# Side-chain changes in a nanobody designed against YoeB

The target was a putative mRNA interferase, YoeB, from Mucilaginibacter, and the sequence used may represent one domain of it. The site spanned a strand near the N terminus and the helical surface beside it.

Target sequence: MEVIYRIIFYKEAQKDIEHWQKSGNKQAIKKISDIVEALQRNPYSKSPGDPEKLKYTDGYSRRIDRKNRITYEINDMAKEVIIFSMRGHYDDK

Starting binder, a 113-residue nanobody (VHH): QVQLQESGGGLVQAGGSLRLSCAASGNPFDINNLGWYRQAPGKEREFVAAILPLDMKLYADSVKGRFTISRDNAKNTVYLQMNSLKPEDTAVYYCASRNSGYWGQGTQVTVSS

Structure prediction before any mutation:
Amino acid sequence: MEVIYRIIFYKEAQKDIEHWQKSGNKQAIKKISDIVEALQRNPYSKSPGDPEKLKYTDGYSRRIDRKNRITYEINDMAKEVIIFSMRGHYDDK
Amino acid sequence: QVQLQESGGGLVQAGGSLRLSCAASGNPFDINNLGWYRQAPGKEREFVAAILPLDMKLYADSVKGRFTISRDNAKNTVYLQMNSLKPEDTAVYYCASRNSGYWGQGTQVTVSS
């Protein structure tokens, strides 16, 4: 039986969607699409985007390109993936 | 606060086509993350197709190549074009907001042999 997680975009991720739509960056949009499809099917998959567990939160990231990552949390009880951002990177040390 | 209204179901012969519509009202972001599910008698509800922002689409393997999901932003409506229908496609088809978890009441599709 196929288990499909719902994808929930929080406010910052919604703004990032607008950015990507206006950008015309087809390569990044395709990578985001591949990542989101993988998250829907299995958010613990090992690809694409070189998944990493975040250091200071309960979340994860996957790489869109050299400058941009998608950050998310997984709620297994509700079968949800919550995407917090899809632009820039979280490692702001 | 999202309302979803399915339409377009009915009785069709095998090999035929139907187009389902899901008219949505409410938060625009919720209507940009919609999915179709179906439930046949005695079976669990199963995923059929989803359309997300950036025109991202996902299909169950059982319908890939036969069903097409699309969106008309001006009408806040998502469509499921169902071609090459088979008796095993017989089910109640539901539209759902995948961002918020609201469901429509469903529309019956019956495919006769």

Residues are numbered sequentially along each chain, not by an antibody scheme. All structures and binding outcomes here are computed predictions, with no affinity measurements behind them.

In the starting model, binder CDR2 lay across target I7 and F9 and the helical residues from I17 to R41. CDR1 and CDR3 hydrogen-bonded to the backbone of the target strand. Each mutant was built on the best design so far, the current lead, and compared with it.

## CDR2 and the helical face

P53V replaced a CDR2 proline that rested against target F9 and I17. The change was predicted to be very harmful, and no reliable binding pose emerged. Valine is also small and nonpolar, so the loss may reflect proline's ability to restrain the loop backbone.

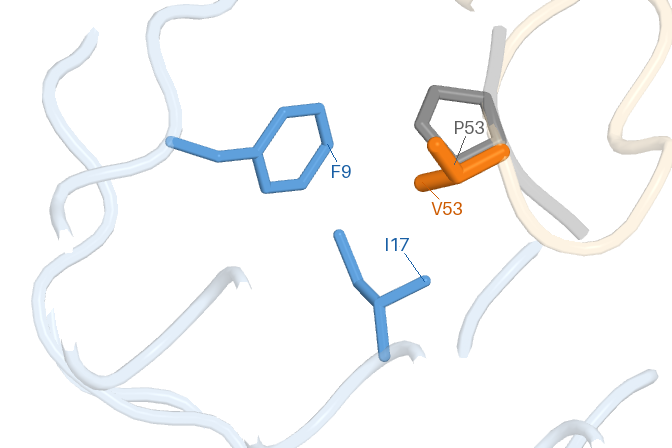
P53V beside target F9 and I17, with the old side chain in gray, the new one in orange and target residues in blue. The close-ups each come from a single predicted structure, whose polar contacts are dashed; only those that persist from model to model count as bonds in the text.

M56I/G101A changed a CDR2 methionine lying on target I32, S33 and V36, and a CDR3 glycine that grazed target R6. This mutant was a better predicted binder and became the current lead. Binder I56 packed against target S33, while A101 remained peripheral. Binder K64 gained a salt bridge to target E37, and binder F47 and R98 gained packing on target Q40 and R6, respectively. Binder F29 left target F9 and I17, and binder L58 left target I4. The stiffer isoleucine may have helped reseat the binder, but neither change was made alone.

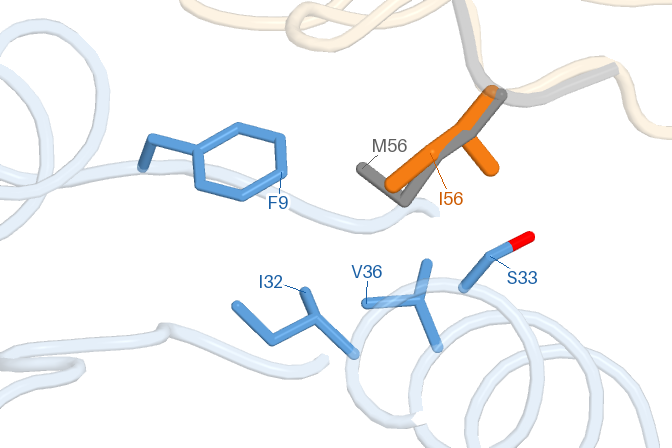
M56I with target F9, I32, S33 and V36.

L52V/L58Y altered two CDR2 leucines, the first touching target I7 and F9 and the second target E37 and Q40. The pair was expected to hurt badly, and the complex could not be modelled with confidence. Valine may have fallen short of the hydrophobic strand residues, or tyrosine may have crowded the helix.

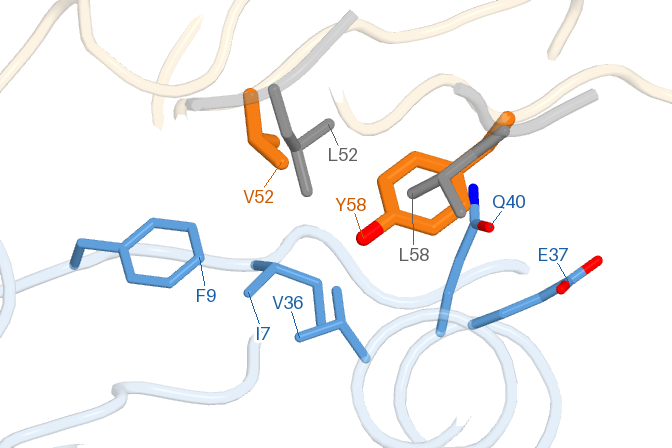
L58Y and L52V with target I7, F9, V36, E37 and Q40.

P53V was then made in the current lead, where the proline still touched target F9 and I17. It was computed to be strongly unfavorable. Valine kept both contacts and binder F29 regained target I17, but binder N33 lost its hydrogen bond to the backbone of target I7, and binder L52 lost its packing on that residue. This suggested that proline holds the surrounding residues in position as well as covering hydrophobic surface.

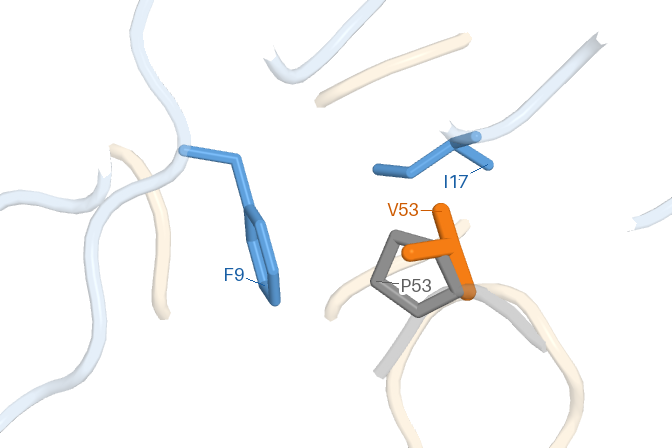
P53V with target F9 and I17.

L58I/Y59H changed the leucine on target E37 and Q40 and the adjacent tyrosine, whose backbone hydrogen-bonded to target R41. The result was a poorer predicted binder. Both new residues kept those contacts, but framework residue F47 of the binder no longer reached target Q40. A different side-chain shape at 58 or 59 may have disturbed the nearby packing.

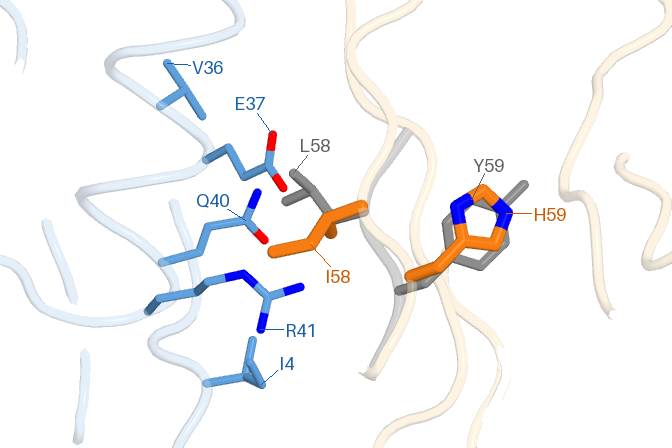
L58I and Y59H with target I4, V36, E37, Q40 and R41.

I56V removed one carbon from the binder side chain resting on target S33. This was predicted to be very harmful, leaving no dependable pose. Since valine has the same branching as isoleucine, the position appeared to need the extra reach toward the helix.

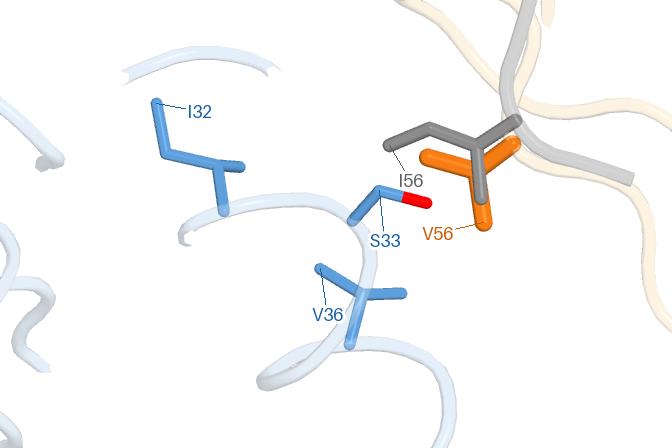
I56V with target I32, S33 and V36.

L54F/N99G changed a CDR2 leucine nestled among target I17, W20, Q21 and I32, and a CDR3 asparagine that hydrogen-bonded to the backbone of target F9. The mutant was a much poorer predicted binder and could not be placed reliably. Phenylalanine may have been too large for the space between the helices, and glycine has no side chain to make the hydrogen bond. Either could account for the result.

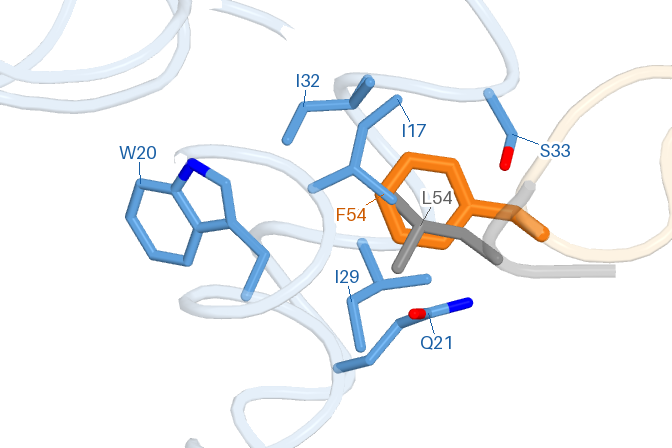
L54F with target I17, W20, Q21, I29, I32 and S33.

## Contacts along the target strand

N33W replaced the CDR1 asparagine that hydrogen-bonded to the backbone of target I7 and lay against target F9. It was expected to hurt severely, and the binder had no well-defined pose. A bulky indole probably could neither fit this close to the strand nor reproduce the amide's bonding geometry.

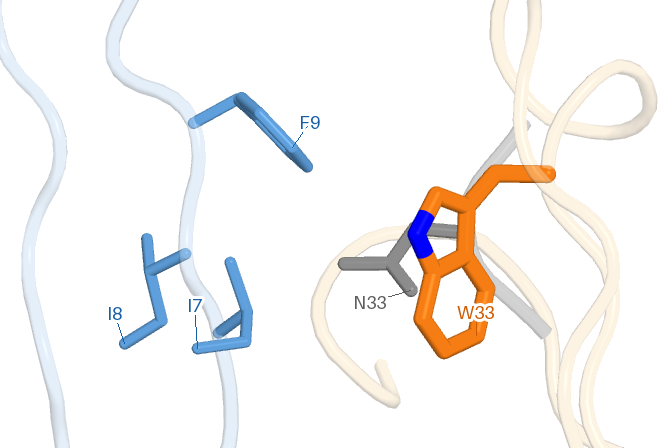
N33W with target I7, I8 and F9.

F29Y/N99G added a hydroxyl to the CDR1 ring touching target Q14 and removed the side chain bonded to the backbone of target F9. The combination was computed to be highly unfavorable. Binder Y29 stayed on target Q14, whereas G99 made a backbone hydrogen bond to target R6 in place of the bond to F9. Binder R98 also lost its hydrogen bond to target Q40. These shifts suggested a loosened CDR3, although the tyrosine may have contributed.

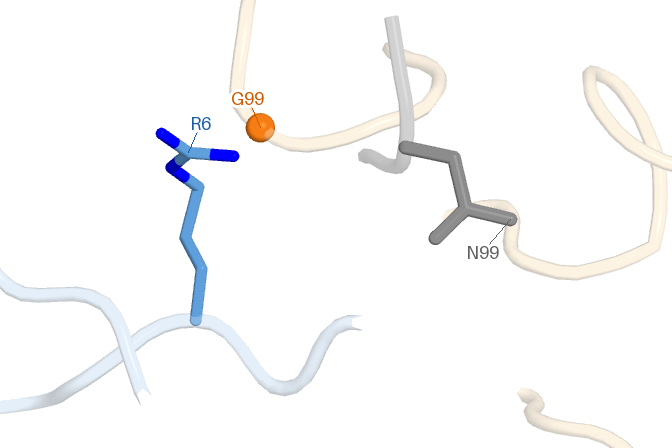
N99G near target R6, with the earlier binder laid onto the new pose.

N33T/L52G shortened the asparagine bonded to the backbone of target I7 and stripped the side chain from the leucine covering target I7 and F9. Together they were predicted to be very harmful, and no credible complex was obtained. The mutant probably gave up polar and hydrophobic contact with the same stretch of strand.

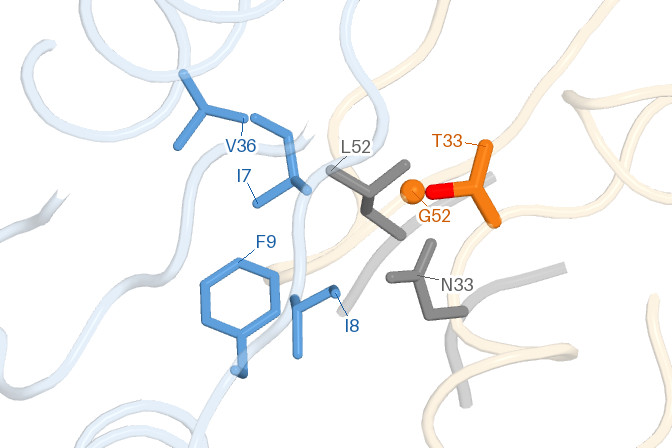
N33T and L52G with target I7, I8, F9 and V36.

L52F/R98Q enlarged that leucine and replaced a CDR3 arginine, which packed on target R6, bonded to it through the binder backbone and also hydrogen-bonded to target Q40. The pair was expected to hurt. Binder F52 kept target I7 and F9 and added V36 and Q40, while binder I56 reached target I32. Binder Q98 retained only the backbone bond to target R6. The wider hydrophobic contact may not have offset the losses at 98, or the ring may itself have fitted poorly.

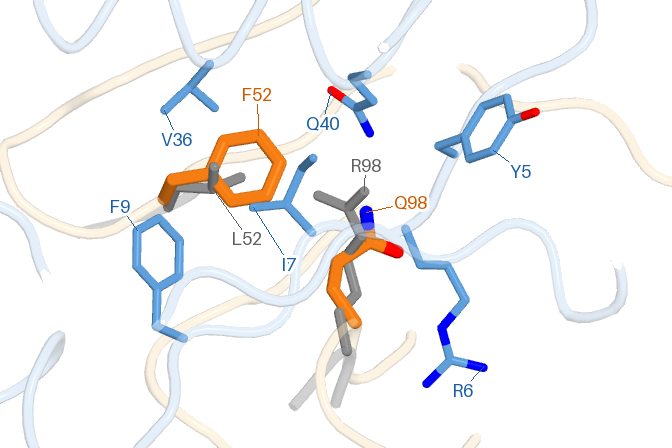
R98Q and L52F with target Y5, R6, I7, F9, V36 and Q40.

N33L exchanged the asparagine on target I7 and F9 for a nonpolar residue of similar size. This mutant was a poorer predicted binder. The leucine only brushed target I7, and binder N99 lost its bond to the backbone of target F9, although binder I56 gained contact with target V36. Size alone therefore seemed insufficient at 33, where the amide probably satisfies a backbone group of the strand.

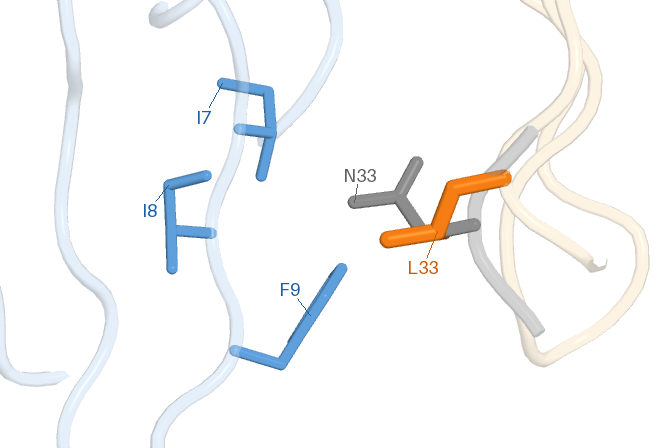
N33L with target I7, I8 and F9.

N99Q/A101G lengthened the amide side chain bonded to the backbone of target F9 and restored glycine at the position grazing target R6. The changes were computed to be favorable, and the mutant became the current lead. Binder Q99 kept the hydrogen bond, G101 remained marginal, and binder I56 gained packing on target V36. The longer amide may have reached the strand more comfortably, though its effect was not separated from that of the glycine.

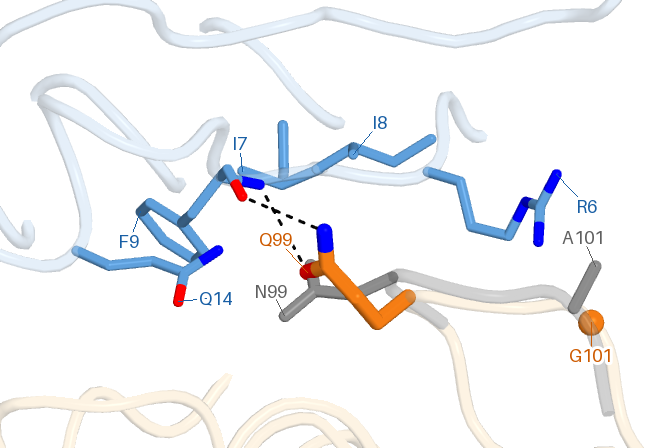
N99Q and A101G with target R6, I7, I8, F9 and Q14.

L58T/Q99F put a small polar residue in place of the leucine on target E37 and Q40, and an aromatic ring in place of the glutamine bonded to the backbone of target F9. The pair was predicted to be very harmful, and the pose became uncertain. Phenylalanine cannot make that side-chain hydrogen bond, and threonine would probably cover less of the helix.

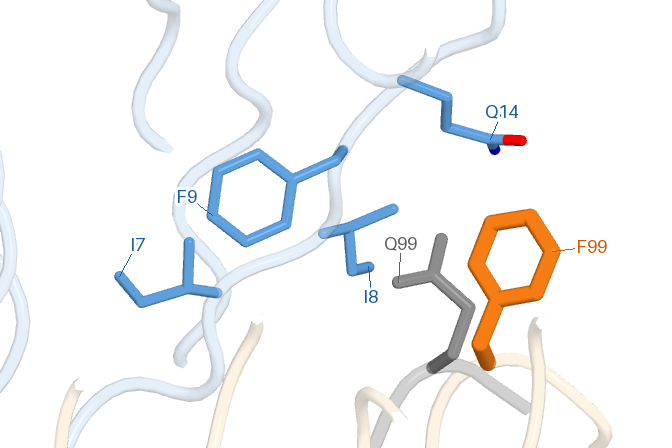
Q99F with target I7, I8, F9 and Q14.

R98E reversed the charge of the binder residue that contacted target R6 and hydrogen-bonded to target Q40. It was predicted to be helpful and was carried forward in the current lead. Binder E98 kept the packing and the backbone bond to target R6 but no longer bonded to Q40. The backbone bond from binder Y59 to target R41, seen in earlier models, reappeared. Replacing a positive charge beside target R6 with a negative one plausibly relieved repulsion, although no salt bridge was seen between them.

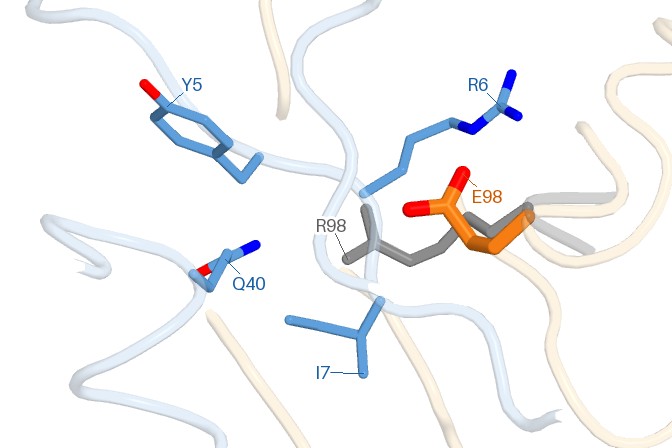
R98E with target Y5, R6, I7 and Q40.

## The helical pocket and the CDR3 edge

N32V/L54N changed a CDR1 residue with no steady target contact and the leucine among target I17, W20, Q21 and I32. The mutant was a far poorer predicted binder, with no trustworthy pose. A polar amide in this largely hydrophobic pocket was the likelier cause, but valine could also have altered the shape of CDR1.

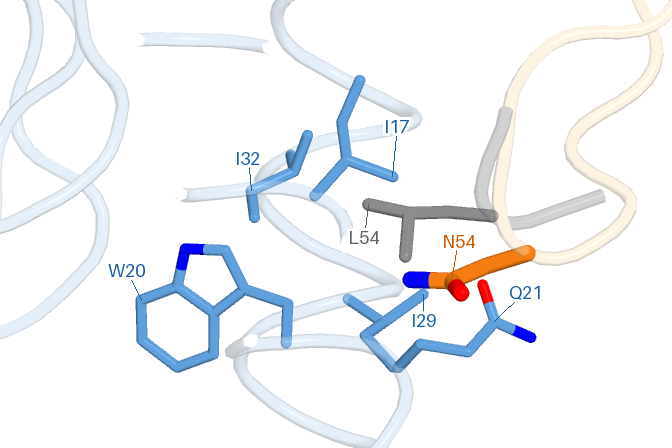
L54N with target I17, W20, Q21, I29 and I32, the mutant laid onto the earlier design's pose.

F29S/I56Y removed the ring touching target Q14 and introduced one in place of the isoleucine on target S33 and V36. These changes were expected to hurt greatly, and the binder could not be confidently positioned. Serine probably left a gap, while tyrosine may have been too bulky against the helix.

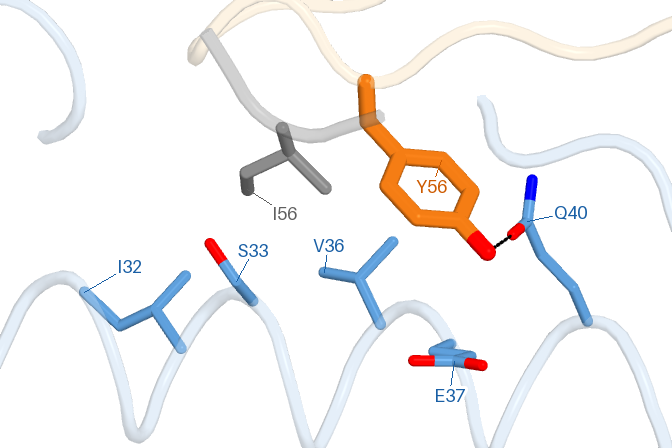
I56Y with target I32, S33, V36, E37 and Q40.

P53I/E98Y replaced the proline on target F9 and I17 and the glutamate on target R6. The pair was computed to be strongly unfavorable. Binder Y98 kept the contacts with target R6, packed on target I7 and hydrogen-bonded to its backbone, but binder I53 retained only target I17. Binder N33 and L52 both lost their hold on target I7, as they had with P53V. That recurrence pointed to removal of the proline, though the tyrosine may also have competed for the strand.

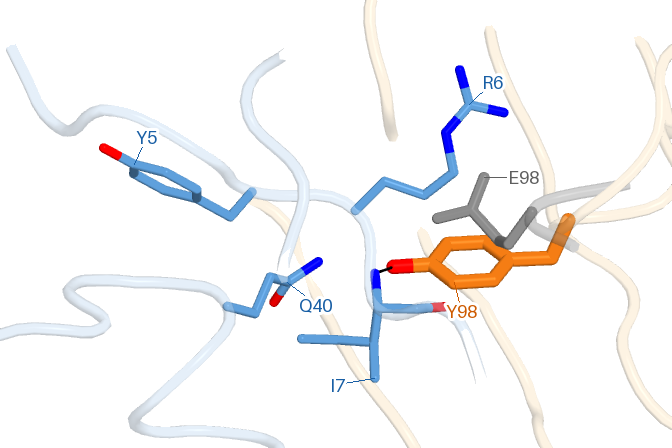
E98Y with target Y5, R6, I7 and Q40.

I56M/Q99S restored methionine at the position on target S33 and V36, and shortened the glutamine that lay on target I8 and bonded to the backbone of target F9. This was predicted to be very harmful, and no convincing pose remained. Methionine had supported a pose in the starting design, so a serine too short to reach the strand may have been the larger problem.

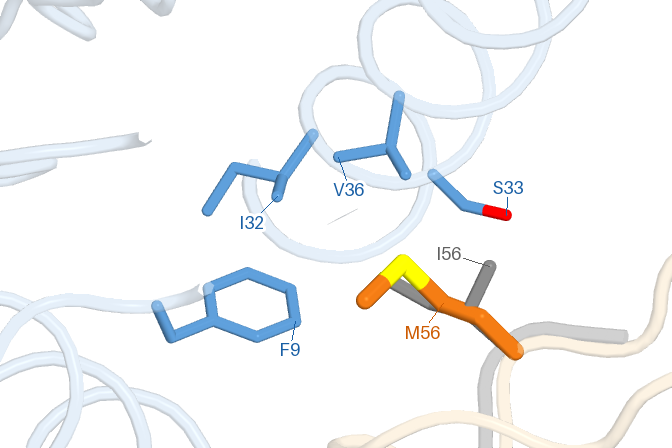
I56M with target F9, I32, S33 and V36.

## The resulting complex

The best design overall was the R98E mutant, which differed from the start by M56I/R98E/N99Q. It was a far better predicted binder than the starting nanobody, and its interface was modelled with confidence. At the edge of the site, binder D61 and K64 formed salt bridges with target R41 and E37, respectively, although K64 also remained near the like charge of target R41.

Final sequence: QVQLQESGGGLVQAGGSLRLSCAASGNPFDINNLGWYRQAPGKEREFVAAILPLDIKLYADSVKGRFTISRDNAKNTVYLQMNSLKPEDTAVYYCASEQSGYWGQGTQVTVSS

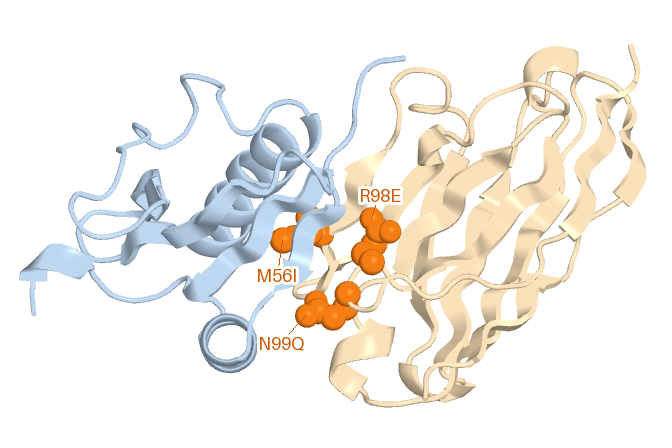
The whole final complex, with the target in pale blue, the binder in pale orange and side chains that differ from the start as orange spheres.

## What this target wants from a binder

The predictions favored a closely fitted, nonpolar CDR2. Binder L52 covered target I7 and F9, P53 lay on target F9 and I17, and L54 sat among target I17, W20, Q21 and I32. Binder I56 met target S33 and V36, and L58 met target E37 and Q40. Single changes supported proline at 53 and isoleucine over valine at 56. The evidence for the three leucines, and for binder F29 against target Q14, came only from paired changes.

Along the strand, the predictions favored amide side chains able to hydrogen-bond to the target backbone, with binder N33 at target I7 and binder Q99 at target F9. Beside target R6, they preferred glutamate to arginine at binder position 98. Position 101 made little contact and showed no clear preference.

The models argued against replacing the proline, shrinking the CDR2 side chains or swapping them for aromatic rings, and giving up the amides at 33 and 99. Extra contacts alone did not signal better predicted binding, since the mutants carrying F52 and Y98 both gained some and still fell behind the lead.